Design review: a nanobody against the flavodoxin WrbA

The target is the multimeric flavodoxin WrbA from Deinococcus, possibly one domain of it: MHHVLFLVASARQDGNTEQIARLTAQGLPEGTGTSWVRLRDYPLPPFEDQRHTTDVYPWPEGAAETLLDVTLAASDIAFVAPVYWYSVPTDLKRYLDEWSAWLRVPGLQFKEQMQDKHFWTIANSAGKPEHAQPMLESLRLCAHYFGARVMGELLGNGSKPGDALNDPAVSAAAQRFFRTHLPAAEAREG
The starting binder is a nanobody, numbered, like the target, sequentially along the chain: EVQLVESGGGLVQPGGSLRLSCAASGGTIRHQLMGWFRQAPGKEREFVAAIVPVLGDTAYADSVKGRFTISADNSKNTAYLQMNSLKPEDTAVYYCAKIRTPSRIDWGQGTLVTVSS

The two are predicted to dock like this:
């Protein structure tokens, strides 16, 4: 049984990436659970690196605790992110930075709990497909660190709301996305 | 290390109700995907229901939708399965589970539910 966490980092004015993600969710097997979390609705404090002071982080509170809890409860994590300047959006980067604190919470064993999770990326770039590769590679490296598996990556190419879904190839790929096991292109060669 | 202990199984007539409990120890259920599976005699273990306790998001097998309800009480570190309108086909050993991935599931010991006249 799978439970998919959709981590939505899209700005509201860029509807394409979230629209693609919602179409992919329609292709999920019956009985698959989903949670939809818009990172902007869970504001994180500025990350503070305390490795050279306390080297111990307290159990997260508030928004960070909720994000930790849903992260650990999911079997599958789907990053829903437009490409901004060849990289992840600010809200996704803040979430990823918080993983550094979660790795150092006594008793949490965050790295062990992330092991063997499935990572999925649903991205959108108005530019050339090559412009998305640095963001995709950074997320693959995150998966490798934890021993998680990169299961699939979907890249749309729309600039205006609705543009990505008007591409029949993107729409068809989205409908099959979770049902299609992505072979040979995943980070497992590493 | 989370340990799971099921309770609440028993003999019940068709149309009756039971509530199963899954008490967890050694860790909180708040950030765990918690589930119930069942195994009827001579059959494969099958998914019944799952919950994300922090958000309350749930999923159900089609065979139990509308009849079974999964819930969680974070303060008691316990997940529940309310089973209504029970049928003979629901007869099985019911297992509580912590689901980390589809291939990494931690099981309880099971509790027997028998639905018979």
């Amino acid at each position: 049984m799978h439970h998919v966490l959709f981590l939505v980092a899209s700005a509201r004015q860029d509807g394409n990436t979230e629209q693609i993600a919602r179409l992919t969710a329609q292709g999920l097997p019956e009985g698959t659970g989903t949670s939809w979390v818009r990172l902007r609705d869970y504001p994180l404090p500025p990350f503070e690196d305390q490795r050279h002071t306390t080297d111990v982080y307290p159990w997260p509170e508030g928004a960070a605790e909720t994000l930790l809890d849903v992260t650990l409860a999911a079997s599958d994590i789907a990053f829903v992110a437009p490409v901004y300047w060849y990289s992840v959006p600010t809200d996704l980067k803040r979430y990823l930075d918080e993983w550094s604190a979660w790795l150092r919470v006594p008793g949490l064993q965050f790295k062990e709990q992330m092991q063997d999770k499935h990572f999925w990326t649903i991205a959108n770039s108005a530019g050339k497909p090559e412009h998305a590769q640095p963001m995709l590679e950074s997320l693959r490296l995150c998966a490798h660190y934890f021993g998680a598996r990169v299961m699939g990556e979907l890249l749309g190419n729309g600039s205006k709301p609705g543009d990505a879904l008007n591409d029949p190839a993107v729409s068809a790929a989205a409908q099959r996305f979770f049902r299609t096991h992505l072979p040979a292109a995943e980070a497992r060669e590493g | 290390e989370v340990q799971l202990v099921e309770s609440g199984g028993g003999l019940v007539q068709p149309g009756g109700s039971l509530r199963l409990s899954c008490a967890a120890s050694g860790g909180t259920i708040r950030h765990q995907l918690m589930g119930w599976f069942r195994q009827a005699p001579g059959k494969e273990r099958e998914f019944v229901a799952a919950i994300v306790p922090v958000l309350g998001d749930t999923a159900y097998a089609d065979s139990v939708k509308g009849r079974f309800t999964i819930s969680a009480d974070n303060s008691k570190n316990t997940a529940y399965l309310q089973m209504n309108s029970l049928k003979p086909e629901d007869t099985a050993v019911y297992y509580c589970a912590k689901i980390r991935t589809p291939s990494r599931i931690d099981w309880g010991q099971g509790t027997l539910v028998t639905v018979s006249s």
Every structure and every effect on binding described here is computed by a structure prediction model, not measured, and may not reflect real binding.

1. Entry note: the P102->S variant of this binder is predicted to bind the target far less tightly than the running best, which here is the starting design. Binder P102 sits in CDR3 and rests against target H2. With serine there, the model no longer settles on a placement for the binder, so no new contacts can be read. A likely reason is that serine, smaller and more polar, offers H2 less nonpolar surface. Proline stays.

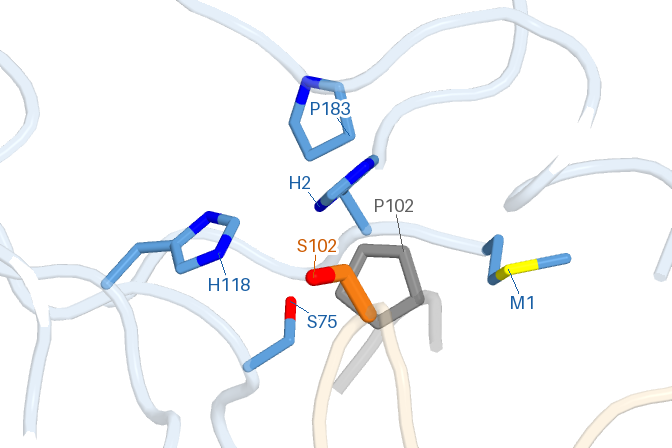
Close-up of P102->S, with the old side chain in gray, the new one in orange and target residues including M1, H2, S75 and H118 in blue. The close-ups each come from a single predicted structure, whose polar contacts are dashed; some don't hold up in repeat predictions, and the text doesn't count them.

2. For the H31->R variant, we'd expect binding to be much stronger than the running best's. Binder residue 31 is in CDR1. As histidine it lies against target W59, D69 and L72, and its backbone hydrogen-bonds with the backbone of A73. Arginine keeps all of that and adds a salt bridge with D69. The new pairing of opposite charges probably accounts for much of the gain. Elsewhere, binder V54 picks up contact with target V70, while binder R104 loses its packing against D116. R31 is carried forward.

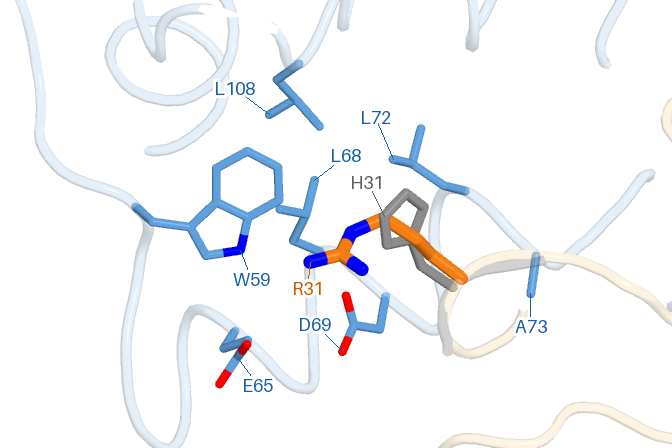
Close-up of H31->R, with target residues including W59, D69, L72 and A73.

3. Change: R31->Y. Predicted effect on the binder's hold on the target: much looser. The arginine just described touches W59, D69 and L72 and pairs with the charge on D69. Once tyrosine replaces it, the predicted placement becomes unreliable. Tyrosine is large enough to cover some of the same surface but has no positive charge to offer D69, which plausibly explains the loss. R31 remains in the running best.

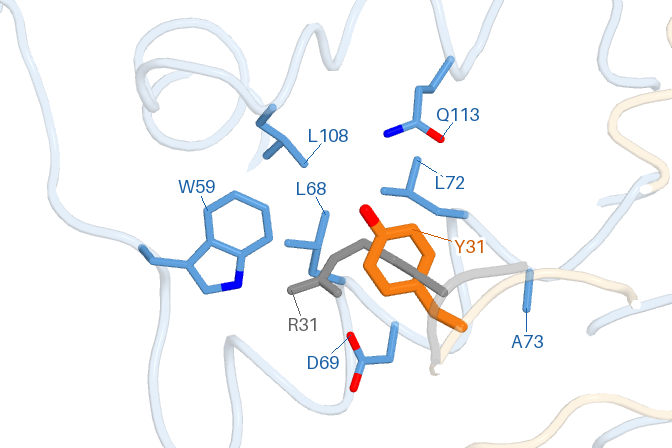
Close-up of R31->Y, with target residues including W59, D69, L72 and A73.

4. Q32->S with I99->V — predicted call: better. Binder Q32, in CDR1, only grazes target A73 and Q113, and as serine it still grazes A73. Binder I99, in CDR3, has slight contact with M1 and A73, and as valine it sits firmly against M1. Binder F37 and A50 also come to rest on M1, and P102 reaches H118. Perhaps the two smaller side chains let their neighbors fit more closely around M1, but the substitutions come together and their shares can't be separated. Both are carried forward.

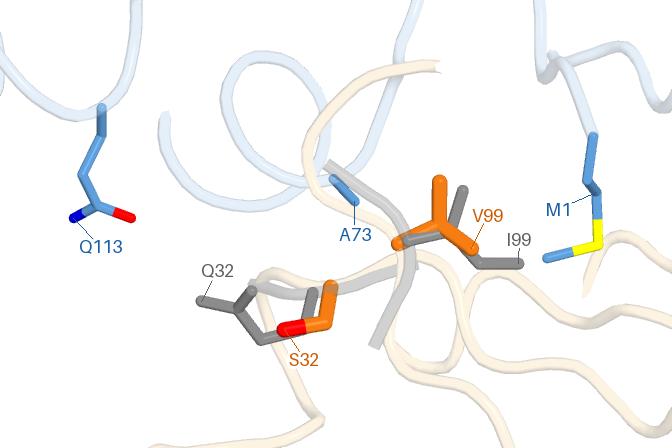
Close-up of Q32->S and I99->V, with target residues M1, A73 and Q113.

5. Entry note: the variant with R30->Y, D57->S and A59->P is predicted to bind the target far less tightly than the running best. Binder R30, in CDR1, forms a salt bridge with target D69. D57, in CDR2, hydrogen-bonds to S35, and nearby A59 makes only light contact with G31, T32 and G33. None of the three replacements can be placed reliably. Losing the positive charge opposite D69 may contribute, but nothing here isolates it from the two CDR2 changes. All three are dropped.

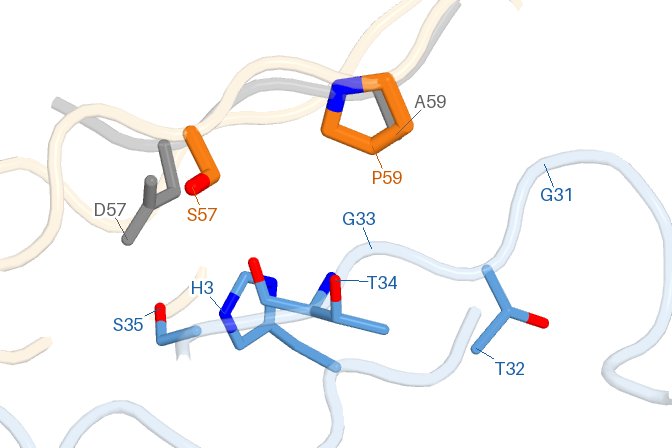
Close-up of D57->S and A59->P, with the variant laid onto the earlier design's pose, near target residues including H3, G33 and S35.

6. For the variant with R30->N, R31->V and V99->W, we'd expect binding to be much weaker than the running best's. Both binder arginines pair with target D69, and V99 rests on M1. Asparagine and valine are uncharged, so both salt bridges lose their positive partner, a likely source of trouble. Tryptophan is also far bulkier than valine beside M1, and its share is unknown. The model finds no dependable placement, and the running best is unchanged.

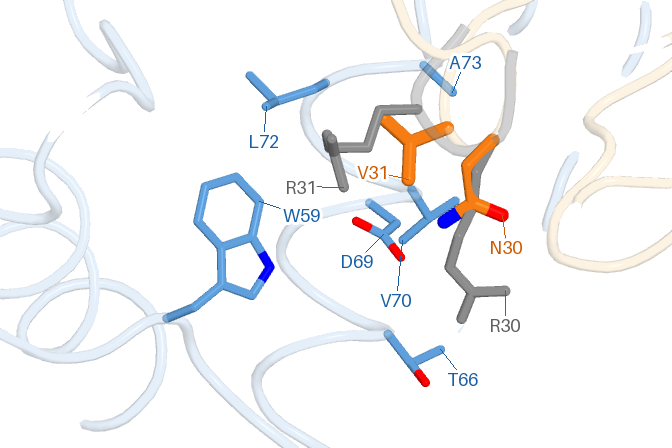
Close-up of R30->N and R31->V, with the variant laid onto the earlier design's pose, near target residues including W59, D69, L72 and A73.

7. Change: R31->P together with L55->M. Predicted effect on the binder's hold on the target: much looser. This time the contacts can be read. Proline at 31 keeps no lasting contact with the target, whereas methionine at 55, in CDR2, still rests on V70 as leucine does. Binder R30 gains a salt bridge with E65 and S32 moves against A73, but V54 loses V70 and P102 loses H118. The absence of arginine's charge and contacts at 31 is the likelier cause, though the pair is not tested apart. Neither substitution is kept.

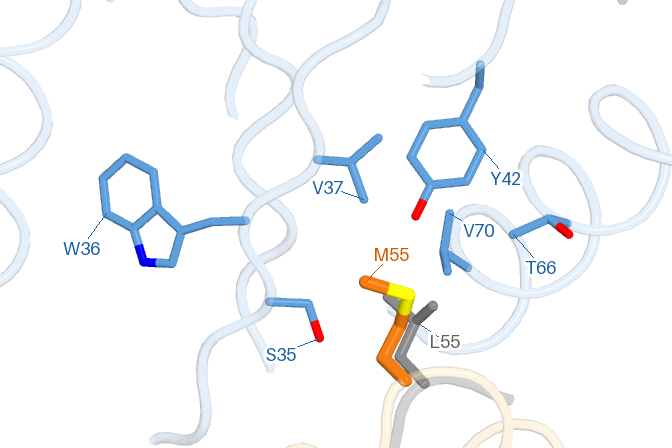
Close-up of L55->M, with target residues including S35, V37, Y42 and V70.

8. R31->M with L33->R — predicted call: far worse. Methionine removes the charge that pairs with target D69. At 33, also in CDR1, the running best has a leucine lying against M1 and H3, and arginine brings a positive charge into that largely nonpolar contact. Either change could plausibly hurt, and with no trustworthy placement the two can't be told apart. R31 and L33 both stay.

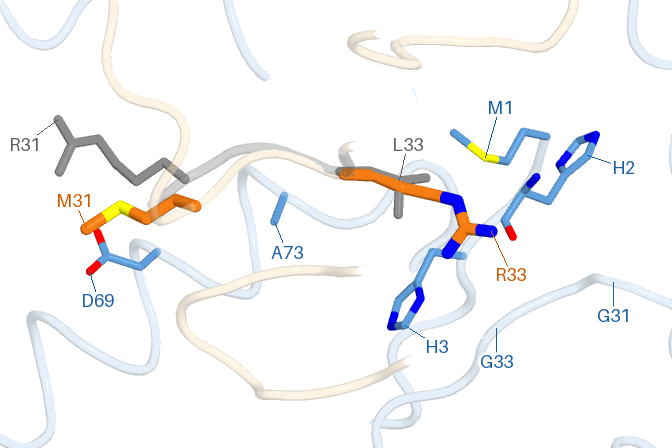
Close-up of R31->M and L33->R, with the variant laid onto the earlier design's pose, near target residues including M1, H3, D69 and A73.

9. Entry note: the variant with R31->F and T101->M is predicted to bind the target far less tightly than the running best. Phenylalanine is flat and aromatic but uncharged, so it cannot replace the salt bridge with target D69. Binder T101, in CDR3, rests against D116, where methionine is longer and less polar. The interface is not confidently predicted, and the pairing leaves the blame shared. The running best stands.

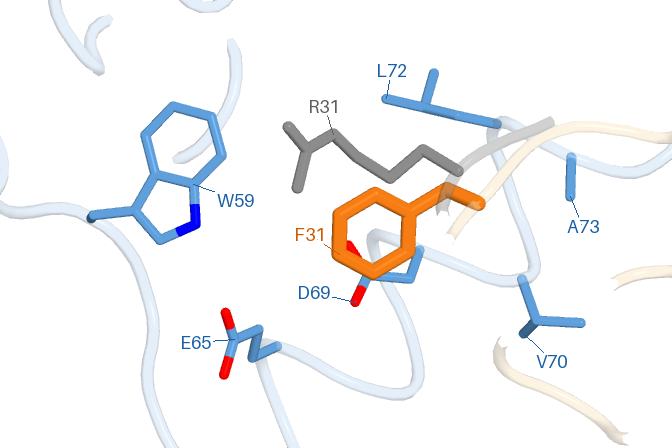
Close-up of R31->F, with the variant laid onto the earlier design's pose, near target residues including W59, D69, L72 and A73.

10. For the variant with R31->L, A50->M and V99->I, we'd expect binding to be much weaker than the running best's. Leucine could still offer nonpolar surface to W59 and L72, but it has no charge for D69. Binder A50 and V99 both touch target M1, and both become larger here, which may crowd that residue. The model gives no reliable arrangement to show which change matters most. None is carried forward.

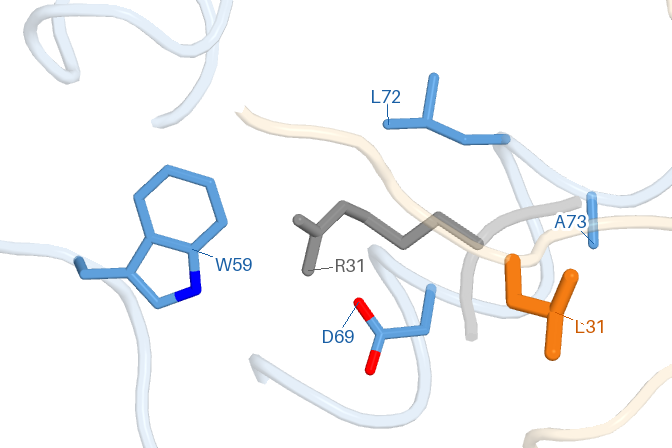
Close-up of R31->L, with the variant laid onto the earlier design's pose, near target residues W59, D69, L72 and A73.

11. Change: R31->K together with R104->M. Predicted effect on the binder's hold on the target: much looser. Lysine reproduces every listed contact of arginine: W59, D69 and L72, the salt bridge with D69, and the backbone hydrogen bond with A73. Binder R104, in CDR3, has only slight contact with target D116, and methionine there has none that lasts. These small differences do not explain so large a drop, and the pairing leaves open which substitution is responsible. Both arginines stay.

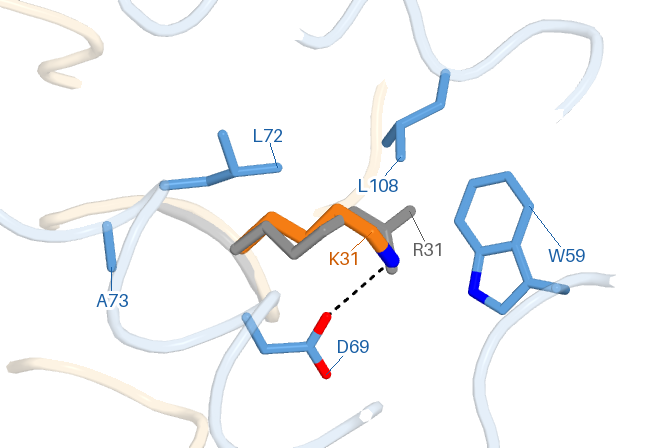
Close-up of R31->K, with target residues including W59, D69, L72 and A73.

12. L33->I with V54->M — predicted call: far worse. Binder L33 lies against target M1 and H3, and V54, in CDR2, rests on D69 and V70. Both replacements are nonpolar, so polarity is not the issue. The changed side-chain shapes may fit less well, but the placement is too uncertain to show where. Leucine and valine are retained.

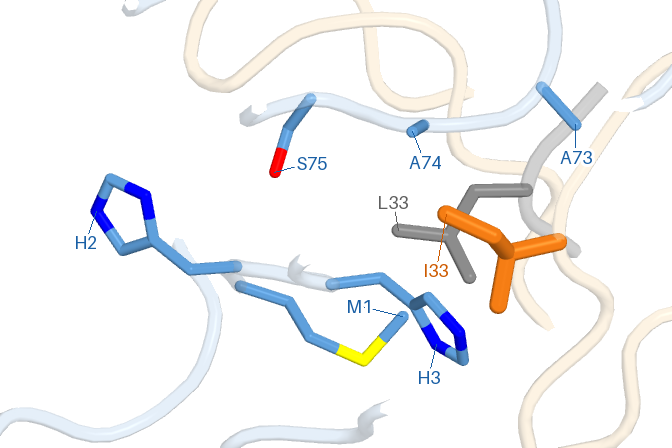
Close-up of L33->I, with target residues including M1, H2, H3 and A73.

13. Entry note: the R31->E variant is predicted to bind the target far less tightly than the running best. This substitution stands alone. It puts a negative charge where arginine pairs with the negative D69, so attraction probably becomes repulsion. No confident placement emerges, and R31 is retained.

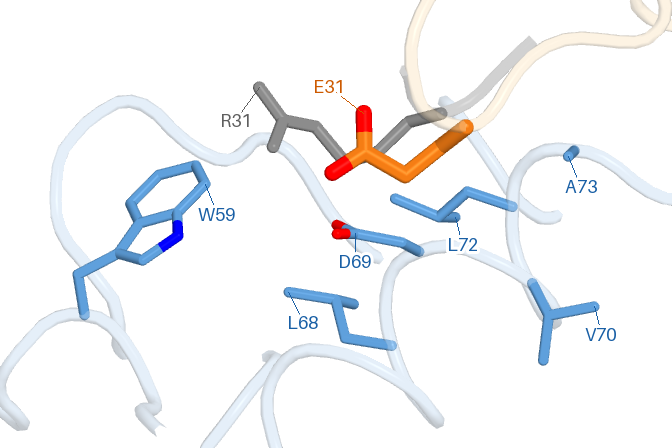
Close-up of R31->E, with the variant laid onto the earlier design's pose, near target residues including W59, D69, L72 and A73.

14. For the variant with R30->K, R31->F and P102->Y, we'd expect binding to be much weaker than the running best's. Lysine keeps the positive charge at 30, but phenylalanine gives up the one at 31, a probable weakness beside target D69. Binder P102 now touches H2, S75 and H118, and tyrosine is much larger there. With the placement unresolved, none of the three can be singled out. The running best is unchanged.

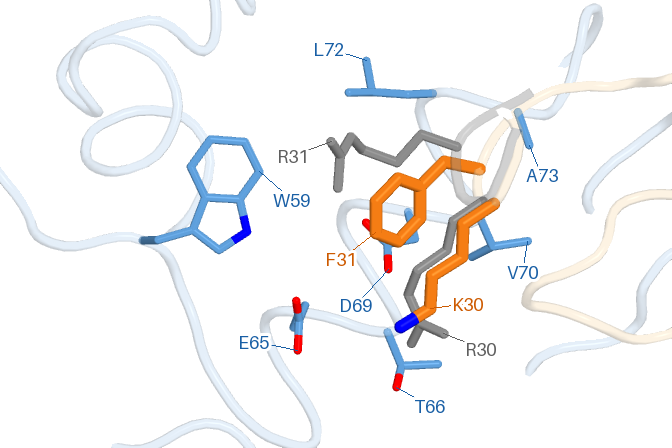
Close-up of R30->K and R31->F, with the variant laid onto the earlier design's pose, near target residues including W59, E65, D69 and L72.

15. Change: R30->H, S32->V and A59->G. Predicted effect on the binder's hold on the target: much looser. Histidine is less reliably charged than arginine, so its pairing with target D69 may be weaker. Binder S32 and A59 make only light contacts, with A73 and with G31 to G33 respectively, which gives little basis for judging their part. The model cannot place this variant dependably, and all three substitutions are set aside.

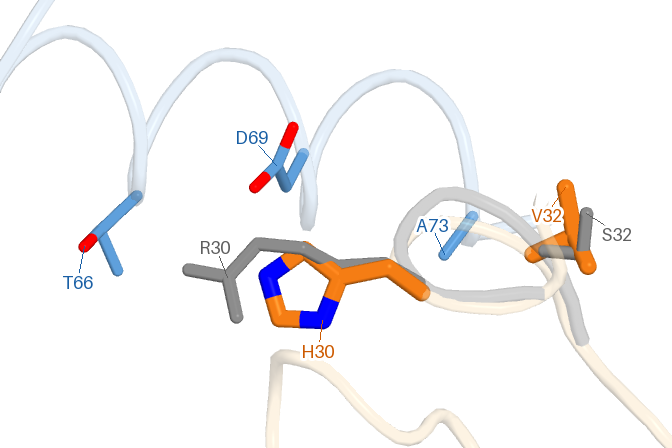
Close-up of R30->H and S32->V, with the variant laid onto the earlier design's pose, near target residues T66, D69 and A73.

16. D57->Y — predicted call: far worse. Binder D57 packs against target S35 and hydrogen-bonds to it. Tyrosine, tested here alone, is much bulkier and lacks the negative charge, so it probably does not fit the same space beside S35. The predicted placement is no longer trustworthy. Aspartate stays.

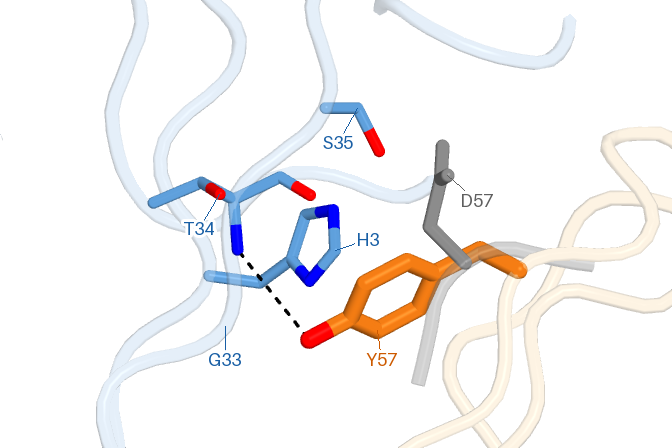
Close-up of D57->Y, with target residues H3, G33, T34 and S35.

17. Entry note: the variant with G35->S, V99->G and I105->V is predicted to bind the target more tightly than the running best. Binder S35, in CDR1, and V105, in CDR3, now rest on target M1, while G99 only grazes it. F47 and A50 lose their contact with M1, and T101 loses D116. In exchange, V54 reaches T66 and R100 settles against A74 and S75. Removing the side chain at 99 may make room for this rearrangement, but the three effects are not separated. All are carried forward.

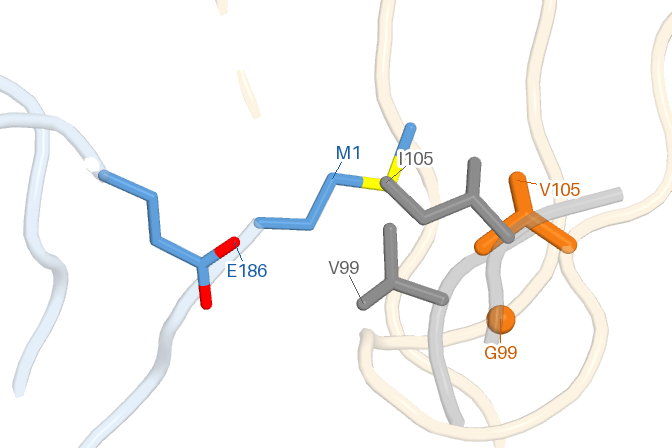
Close-up of V99->G and I105->V, with target residues M1 and E186.

18. For the variant with L33->F, S35->N and D57->T, we'd expect binding to be much weaker than the running best's. Phenylalanine and asparagine are both larger than the residues they replace beside target M1, so crowding is possible. Threonine removes the negative charge of D57, the residue that hydrogen-bonds to S35. No firm placement is predicted, so the causes remain mixed, and L33, S35 and D57 all stay.

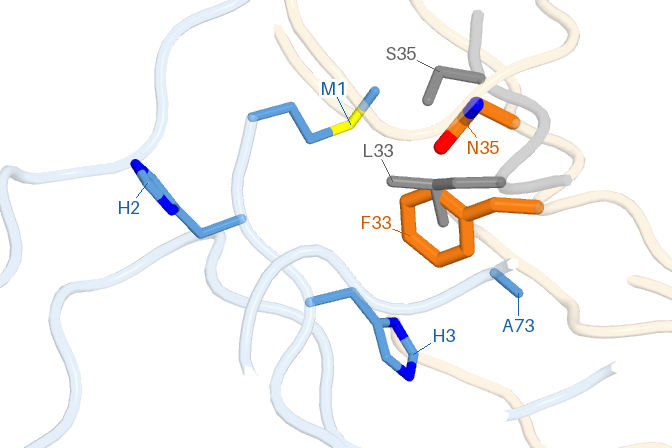
Close-up of L33->F and S35->N, with target residues M1, H2, H3 and A73.

The overall best is the design from step 17, predicted to bind far more tightly than the start. It carries H31->R, Q32->S, G35->S, I99->G and I105->V: EVQLVESGGGLVQPGGSLRLSCAASGGTIRRSLMSWFRQAPGKEREFVAAIVPVLGDTAYADSVKGRFTISADNSKNTAYLQMNSLKPEDTAVYYCAKGRTPSRVDWGQGTLVTVSS

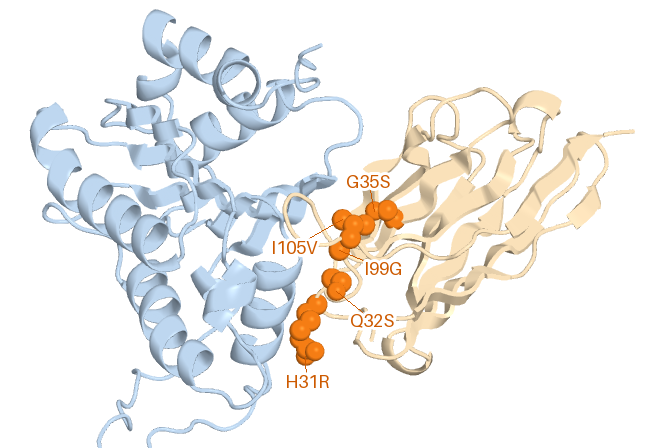
The whole final complex, with the target in pale blue, the binder in pale orange and the side chains that differ from the start as orange spheres.

What this target wants from a binder, as far as the predictions favor anything, starts with positive charge facing D69. Binder position 31 is the clearest case. Arginine is favored over histidine, and tyrosine and glutamate each fail alone. Uncharged replacements also fail in combinations, while lysine remains unsettled because it was tried only alongside R104->M. Arginine at 30 also pairs with D69, but its replacements were never tested alone.

The second need is a close, mostly nonpolar fit around M1. In the final model L33, S35, F37, A97, V105 and W107 all touch it. Leucine at 33 is the safe choice, since arginine, isoleucine and phenylalanine all appear in losing combinations. At 99, small residues appear in the improved designs, while tryptophan and isoleucine appear only in weaker variants, always with other changes.

At the edges, keep aspartate at 57 beside S35: tyrosine fails alone, and serine and threonine fail in company. Keep proline at 102, where serine fails alone. R100, never varied, is worth preserving, because its side chain is modeled hydrogen-bonding to the backbone of Q113 and Q115. Above all, the predictions advise against negative charge or lost positive charge opposite D69, and against bulk beside S35.